# Mutating a minibinder against a thioredoxin-dependent peroxiredoxin

The target is a thioredoxin-dependent peroxiredoxin from a Gemmatimonadota bacterium.

Target sequence: MTKLVVGSEAPDFQTFSHEGRELNLAELRINGPVVLFFYPRDFTSGCTAQACSFRDNHDDFSGLGATIIGVSADSIESHKKFASKYNLPFHLVSDRKRLLHEKYQVGKTWGILPERITFIIDRDGTIKNIFDSAVYVNKHSANALEKIHQLTPDAY

Starting binder sequence: RSIFQDVMEKEIRKHFPNNPELKKFFLREMEKHADKANELYQKAVKDPDNSDYIEEFYKYVKDIMLTEGEKEGVEDVEEFIDIMEFQLLNV

A model of the two together, with the target as the first chain:
């Protein structure tokens, strides 16, 4: 299978958020860029910091027309609790069978723990950015916001 | 030639692509301890929500690598162990 890189066509998906909203990539990307971030597990300190950083920048993302989707293998019920506790305004997807992880070639660090990777998908359906960092959890949102500014016509 | 050793090699290459001595050192030392290292690794893989299994695997690798790395003067051993700690214990 071809390795996903910047410039690749983003794998299509249809899924549901933790609140039951249908998420169809083809429809979402028509309205603006899609930030698809994969994180290891709800409620860990690193994942909480990452999610809160996306939350704290949510108005900026929304102002640029971007949709934010977080993906982990946690249950829908875990996602509901995680989003409620930390007031997360964006979508969380429960990928228990790792089908979306597989489509985006998101593996496991040490074969044990899910990787932390953020994809920026532009309106044309191509991947414009891949940020792969287990350590710099806050840079996932900062890097995504910077990239989306570069993609926005008004930012030129 | 366990799955653990293949994963270890991949992680070392990812973080230290310009230090082949670190890779050789890790693979050699883990071969000497292959039965126990693989046992602990497989327990962590089978139940990744059990932080005790992950911690046990990590500490086993850490103790061997820091001890033997000091004896041989292999560079980047401590840095790799710190990365390993963060990735496995501080998610």
């Amino acid at each position: 299978m071809t390795k996903l890189v910047v410039g690749s066509e983003a794998p299509d998906f249809q899924t549901f958020s933790h609140e039951g909203r249908e998420l169809n990539l083809a429809e979402l990307r028509i309205n603006g860029p899609v930030v698809l971030f994969f994180y290891p597990r709800d409620f860990t300190s690193g994942c909480t910091a990452q999610a809160c950083s996306f939350r704290d920048n949510h108005d900026d993302f929304s102002g640029l027309g971007a949709t934010i989707i977080g993906v982990s293998a946690d249950s829908i019920e875990s996602h509901k609790k995680f989003a409620s506790k930390y007031n997360l305004p964006f979508h969380l997807v429960s990928d228990r069978k790792r089908l979306l992880h597989e489509k985006y070639q998101v593996g496991k660090t040490w074969g044990i723990l899910p990787e932390r990777i953020t994809f920026i998908i532009d309106r044309d359906g191509t991947i414009k950015n891949i940020f792969d960092s287990a350590v710099y959890v806050n840079k996932h949102s900062a890097n995504a916001l910077e990239k989306i500014h570069q993609l926005t016509p008004d930012a030129y | 030639r366990s799955i653990f050793q293949d994963v270890m090699e991949k992680e070392i290459r990812k973080h230290f692509p310009n230090n082949p001595e670190l890779k050789k050192f890790f693979l050699r030392e883990m071969e000497k301890h292959a039965d126990k290292a693989n046992e602990l690794y497989q327990k962590a893989v089978k139940d990744p929500d059990n932080s005790d299994y992950i911690e046990e695997f990590y500490k086993y690798v850490k103790d061997i690598m820091l001890t033997e790395g000091e004896k041989e003067g292999v560079e980047d051993v401590e840095e790799f162990i710190d990365i390993m700690e963060f990735q496995l214990l501080n998610v």

Every structure and every effect described here comes from computational prediction, not from measurement.

## A44->R + F86->Y

In the starting design, our first incumbent, A44 on binder helix 2 just grazes target I112, and F86 on helix 4 lies against target A134 and V135.

Mutating both is predicted to destabilize the complex severely, and the variant has no reliable binding mode. Arginine may be too long and polar for the space beside I112, or the tyrosine hydroxyl may sit badly on a nonpolar patch. The pair doesn't separate these possibilities.

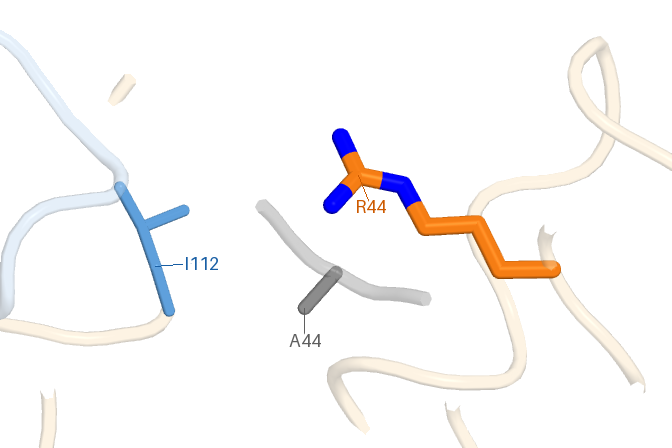
A44->R near target I112, with the variant overlaid on the earlier design's pose; the old side chain is gray, the new one orange and target residues blue. These views use one predicted model apiece and draw its polar contacts as dashes; the text goes by what most predictions agree on, which may be fewer bonds.

## V7->A + P48->R + F80->S

Binder V7 on helix 1 and F80 on helix 4 both touch target W110, while the loop residue P48 rests on target I112.

This variant is a poorer predicted binder. A7 still reaches W110, but S80 hardly does, and R48 lands near target R96. Binder D49 also loses its salt bridge to target R41. Charge repulsion and thinner cover for the tryptophan probably outweigh the few contacts gained elsewhere.

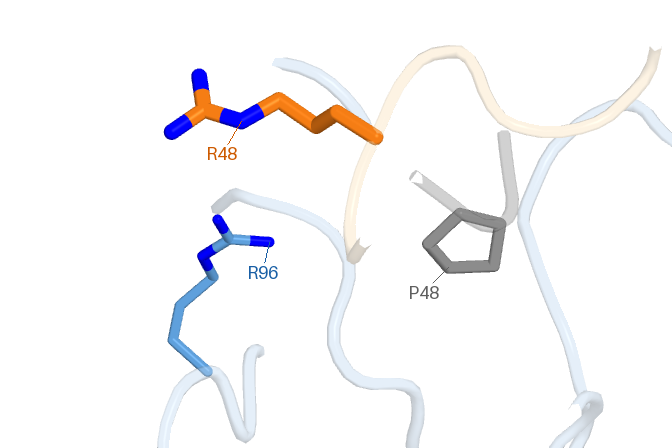
P48->R beside target R96, with the old binder overlaid on the new pose.

## M8->G + K14->F

Both mutations fall on binder helix 1, where M8 presses against target W110 and K14 forms a salt bridge with target D132.

Predicted binding is far weaker, with no dependable pose to inspect. Glycine removes a hydrophobic side chain and tends to loosen a helix, while phenylalanine cannot pair with a carboxylate. Either could be enough.

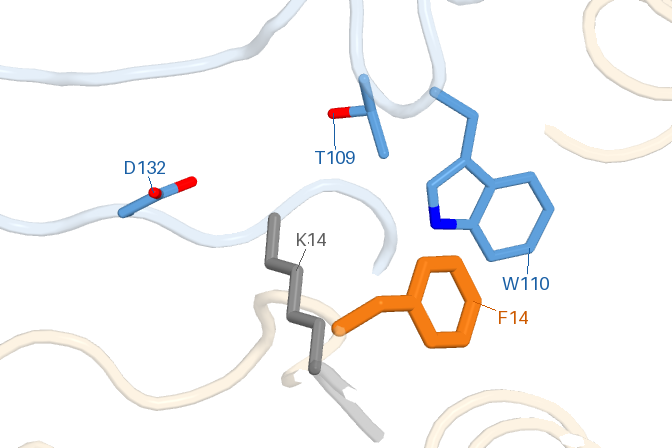
K14->F with target T109, W110 and D132.

## E11->D + Y41->W

Binder E11 on helix 1 and Y41 on helix 2 each hydrogen-bond to the backbone of target W110 and lie against that residue. Y41 also touches target I112.

The pair is predicted to stabilize the complex substantially, and the variant becomes the incumbent. D11 and W41 keep both hydrogen bonds, though W41 now packs only on I112. Binder I12 and F26 close in on W110 as F57 leaves it, and binder K14 adds a salt bridge to target E115. The shorter acid and larger ring seem to reseat the target loop more snugly, but I can't credit either alone.

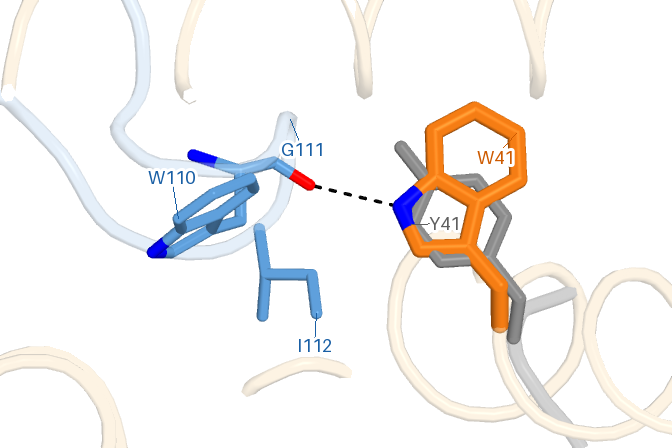
Y41->W alongside target W110, G111 and I112.

## K14->R + P48->E

In the new incumbent, K14 bridges target E115 and D132, and the backbone of P48 hydrogen-bonds to target R41.

The change is predicted to be damaging. R14 keeps both salt bridges, but E48 makes no lasting contact, binder D49 loses its pairing with R41, and binder D11 sits near the like-charged E115. Proline may be holding the binder's loop in a useful shape, although the arginine could also contribute to the loss.

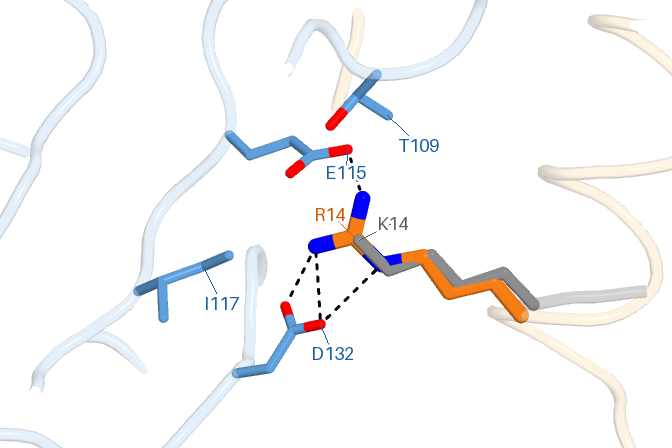
K14->R among target T109, E115, I117 and D132.

## F26->L + D49->L

F26, on binder helix 2, is part of the wall around target W110. D49, in the following loop, pairs with target R41.

With leucine at both positions, predicted binding is weaker. L26 falls short of the tryptophan and L49 only brushes the arginine. The likely cost is an aromatic contact and a salt bridge, with nothing to replace them.

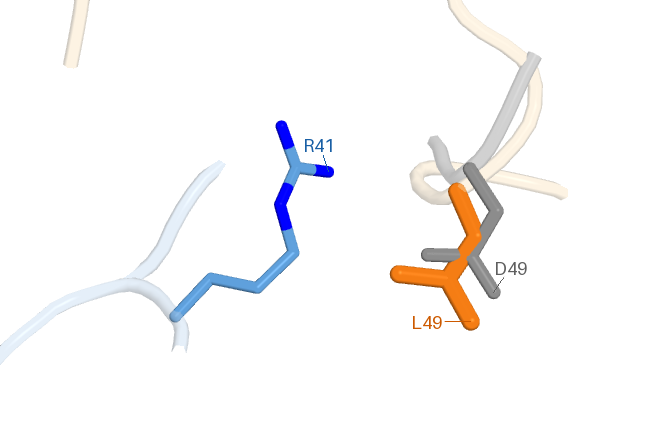
D49->L next to target R41.

## H15->S + F26->P

Binder H15, on helix 1, makes glancing contact with target T109 and W110, and F26 again starts out against W110.

This is a much poorer predicted binder, and it cannot be placed on the target with confidence. I suspect the proline, which removes the aromatic ring and lacks the amide hydrogen that a helix needs. The serine is not tested separately.

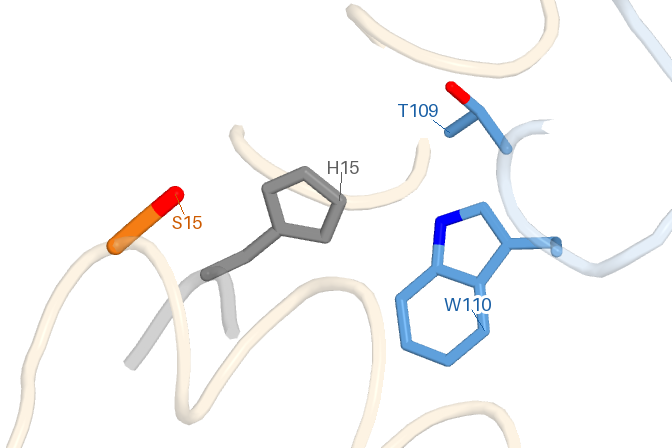
H15->S near target T109 and W110, with the variant overlaid on the earlier design's pose.

## D11->H + I12->A + K59->L

Binder D11 hydrogen-bonds to the backbone of target W110, and both it and I12 pack against that residue. K59, on helix 3, has no persistent contact with the target.

Together these are predicted to destabilize the complex. Yet H11 keeps the hydrogen bond, adds another to the backbone of target K108 and touches target T109. A12 largely withdraws from W110, binder H15 moves against it, and L59 stays out of the interface. The contacts don't readily explain the loss.

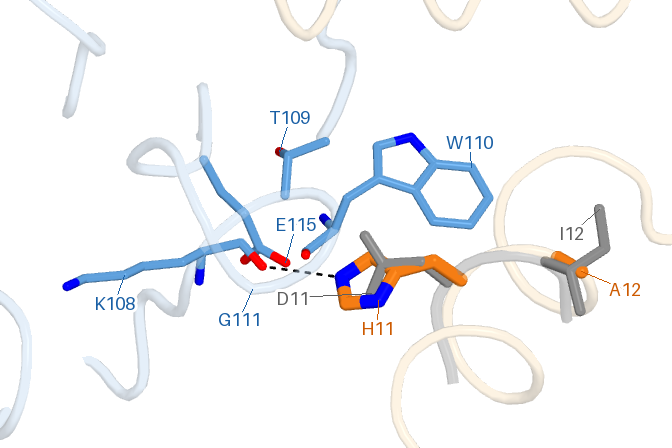
D11->H + I12->A with target K108, T109, W110, G111 and E115.

## I12->A + V91->P

I12 lies on target W110. The binder's last residue, V91, sits against target P40, T44 and L113, and its backbone hydrogen-bonds to target T44, G46, C47 and R116.

This combination is predicted to be advantageous and becomes the incumbent. A12 only skims W110, while P91 keeps all of valine's contacts. Binder F86 gains contact with target G46, binder P48 with target I112, and the backbone of binder N90 bonds to target S45. Proline plausibly fixes the terminus in a shape that fits, though the alanine may contribute too.

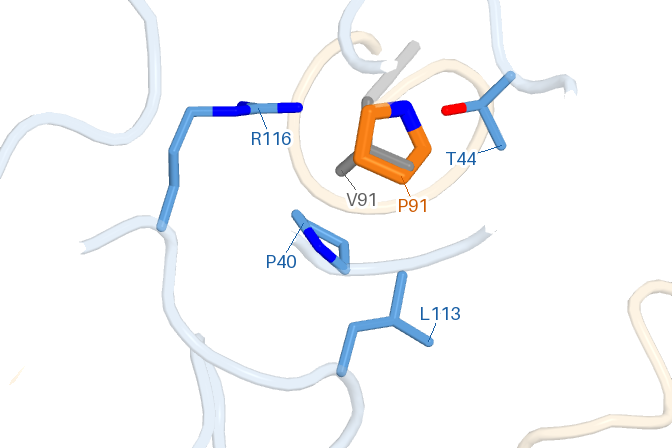
V91->P among target P40, T44, L113 and R116.

## K10->R + A12->L + F80->V

Binder K10, on helix 1, forms a salt bridge with target E115. A12 and F80 are both at the fringe of target W110.

The three mutations are predicted to be tolerated, with no real gain, so the incumbent stays. R10 trades the salt bridge for a hydrogen bond to the backbone of target K108. L12 reaches W110, but V80 and binder F26 lose touch with it, and the bond from binder N90 to target S45 goes. Gains and losses may simply cancel.

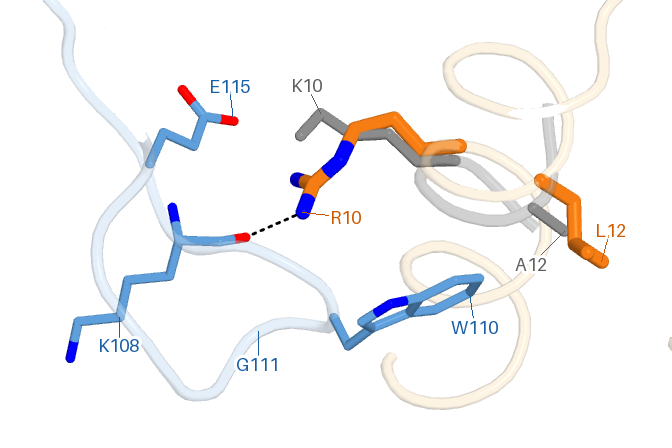
K10->R + A12->L with target K108, W110, G111 and E115.

## M8->F + P91->V

Binder M8 rests on target W110, and P91 anchors the terminus at target P40, T44, G46 and C47.

Predicted binding becomes much weaker. F8 still meets W110, but V91 no longer holds on to the target, and binder P48 and F86 lose contacts as well. Valine occupied this site well in an earlier incumbent, so it is not inherently a misfit. The bulkier F8 may shift the binder enough to dislodge a terminus that lacks proline's rigidity.

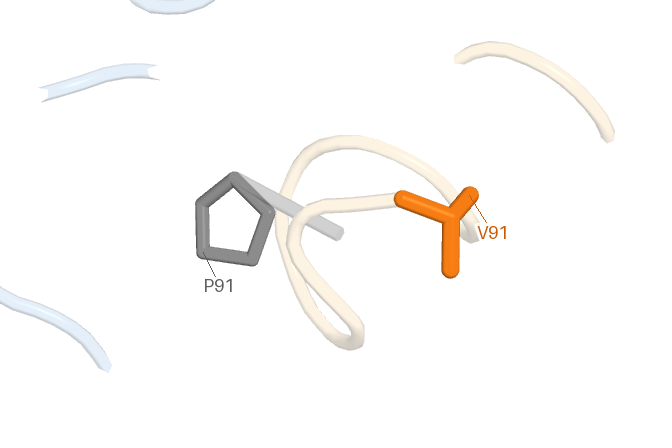
P91->V, with the old binder overlaid on the new pose and no target residue close enough to draw.

## W41->Y + F86->G

Binder W41 hydrogen-bonds to the backbone of target W110 and touches target I112. F86 covers target G46, V135 and V137.

The result is a poorer predicted binder. Y41 preserves both of tryptophan's interactions, whereas G86 leaves its patch bare. Binder P48 and N90 also lose contacts with target I112 and S45, respectively. The missing phenyl ring is the most visible explanation, although the return to tyrosine may cost something too.

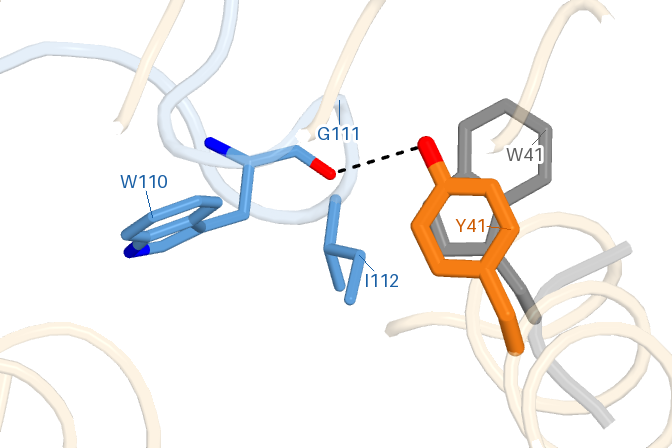
W41->Y beside target W110, G111 and I112.

## H15->A + A44->R + Q87->L

Binder H15 lightly touches target T109, W110 and A134, and A44 now packs against target I112. Q87, on helix 4, contacts T109, W110 and A134 and hydrogen-bonds to W110.

This set is predicted to be severely damaging, and no convincing pose emerges. Leucine cannot make the glutamine's hydrogen bond. Both variants carrying R44 also lack a reliable pose, which suggests limited room beside I112, though neither isolates that mutation.

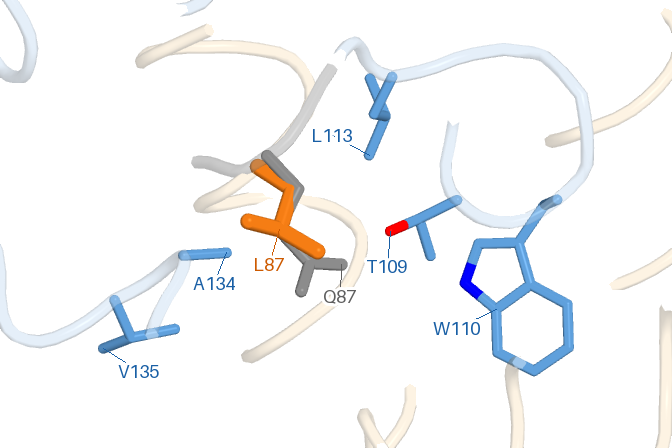
Q87->L surrounded by target T109, W110, L113, A134 and V135.

## H15->N + K59->L

H15 sits at the margin of the binder's contact with target T109, W110 and A134, and K59 is outside the interface.

Predicted binding is essentially unchanged, and the incumbent is retained. N15 grazes W110 and L59 makes no stable contact, so neither position seems to bear much load. In hindsight, that points toward D11->H as the liability in D11->H + I12->A + K59->L, since both other mutations also occur in variants that hold up.

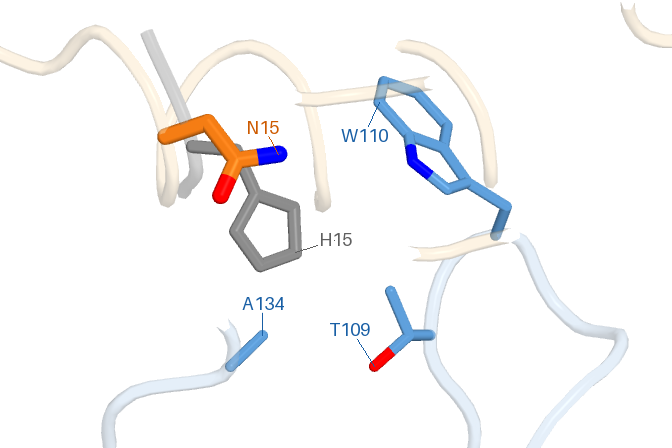
H15->N near target T109, W110 and A134.

## F16->D + I54->M

Binder F16, in the loop after helix 1, just reaches target W110. I54, on helix 3, nestles against target I112 and L113.

The pair is predicted to destabilize the complex greatly, leaving its geometry uncertain. Aspartate may put a charge at the edge of the hydrophobic pocket or disturb the binder's fold. Flexible methionine may also fit the two aliphatic residues less well than branched isoleucine does.

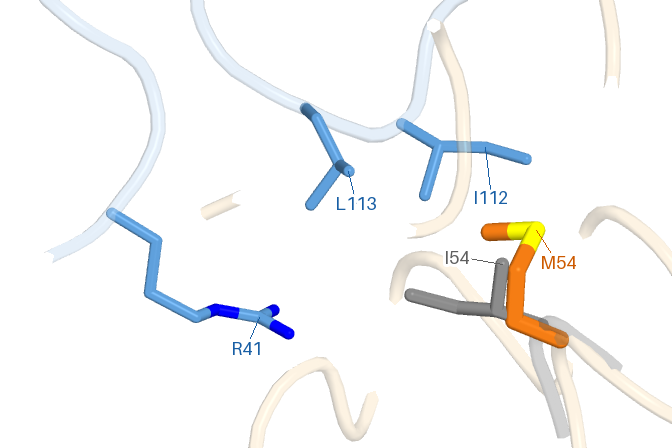
I54->M with target R41, I112 and L113, the variant overlaid on the earlier design's pose.

## Y53->K + F80->M + N90->D

Binder Y53, on helix 3, makes no sustained target contact, and F80 only brushes target W110. N90 hydrogen-bonds through its backbone to target S45.

This variant is a better predicted binder and takes over as incumbent. K53 and M80 lie outside the interface, while D90 packs against S45 and hydrogen-bonds to both its side chain and its backbone. Binder F16 also settles onto W110. A carboxylate suits a serine's hydroxyl and backbone amide, making D90 the likeliest contributor, but the other two could act through the fold.

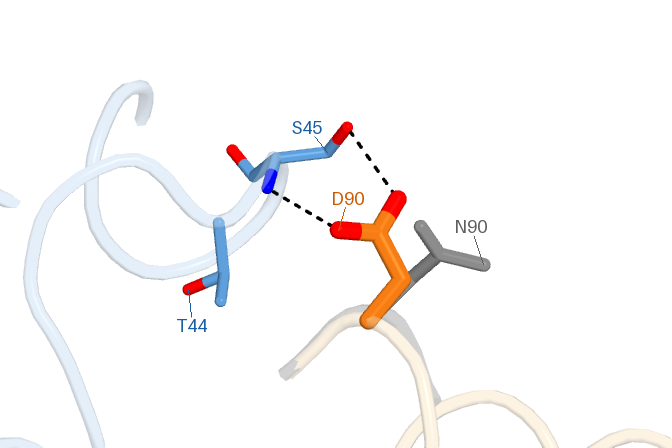
N90->D beside target T44 and S45.

## V45->A + I83->V + P91->F

Binder V45 on helix 2 skims target G111 and I112, and I83 on helix 4 skims target V135. P91 lies against target P40, T44 and L113, with backbone hydrogen bonds to target T44, G46 and C47.

Predicted binding is far weaker. A45 and V83 keep their light contacts, but F91 relocates to target R41, L113 and P114 and loses those backbone bonds. Binder D90 also gives up its bonds to target S45. The ring is probably too large for the terminal site and pulls the tail away.

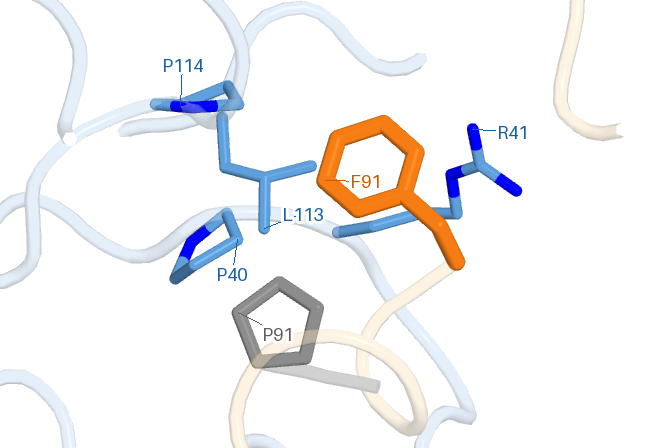
P91->F with target P40, R41, L113 and P114, the old binder overlaid on the new pose.

## K14->Y + F86->L

Binder K14 pairs with target E115 and D132, while F86 spans target G46, V135 and V137.

These mutations are predicted to be damaging. Y14 offers a hydrogen bond to D132 in place of the salt bridges, L86 loses hold of the patch, and binder Q87 slips off target A134. The acidic pair seems to prefer a cation, and leucine apparently lacks phenylalanine's reach.

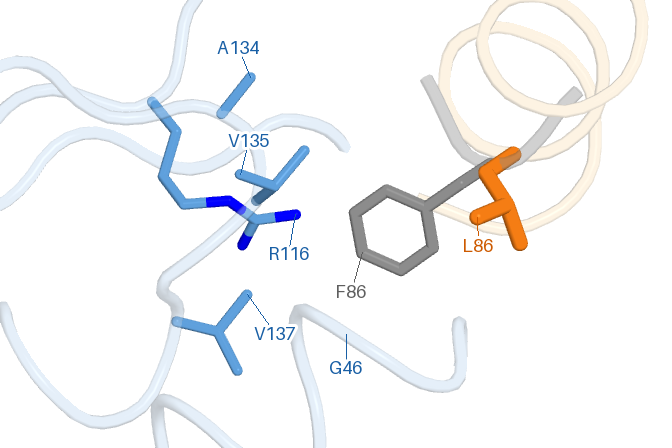
F86->L with target G46, R116, A134, V135 and V137.

## The resulting design

The best design carries E11->D + I12->A + Y41->W + Y53->K + F80->M + N90->D + V91->P. It is a much better predicted binder than the starting design, and its interface is modelled with confidence.

Final binder sequence: RSIFQDVMEKDARKHFPNNPELKKFFLREMEKHADKANELWQKAVKDPDNSDKIEEFYKYVKDIMLTEGEKEGVEDVEEMIDIMEFQLLDP

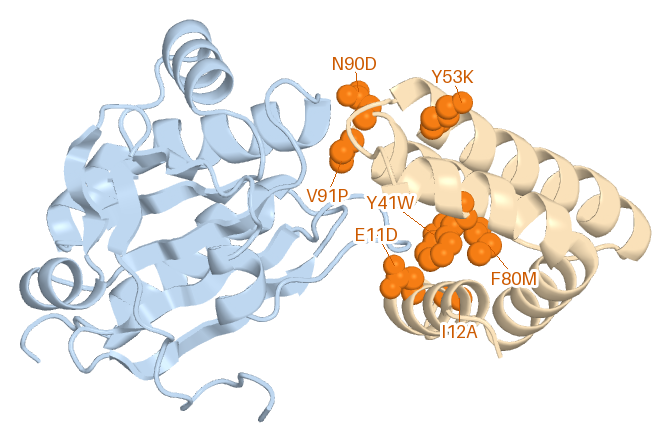
The whole final complex, with the target pale blue, the binder pale orange and side chains that differ from the start as orange spheres.

## What this target wants from a binder

Because the mutations come in groups, preferences at single positions are inferences. Above all, the predictions favor enclosing the target loop that carries W110 and I112. Binder V7, M8, F16, F26, M84 and L88 give W110 a hydrophobic pocket, while D11, W41 and Q87 supply hydrogen bonds to it. Target I112 suits nonpolar neighbors: W41, I54, F57 and a small residue at binder position 44.

A second anchor is the binder's tail against target T44 to C47. Here the predictions favor aspartate at 90 and a compact residue at 91, preferably proline, with its backbone available for hydrogen bonding. Nearby, phenylalanine at 86 covers target G46, V135 and V137, which glycine and leucine fail to do.

At the rim, they favor a cation at binder position 14 for target E115 and D132, and proline at 48 followed by an acid at 49, which pairs with target R41 or, in the final design, R96. Binder positions 12, 15, 59 and 80 appear more forgiving.

The predictions argue against bulky residues at binder positions 44 and 91, positive charge near target R96, glycine or proline in the helices around W110, and an acid at position 16 on the edge of that pocket.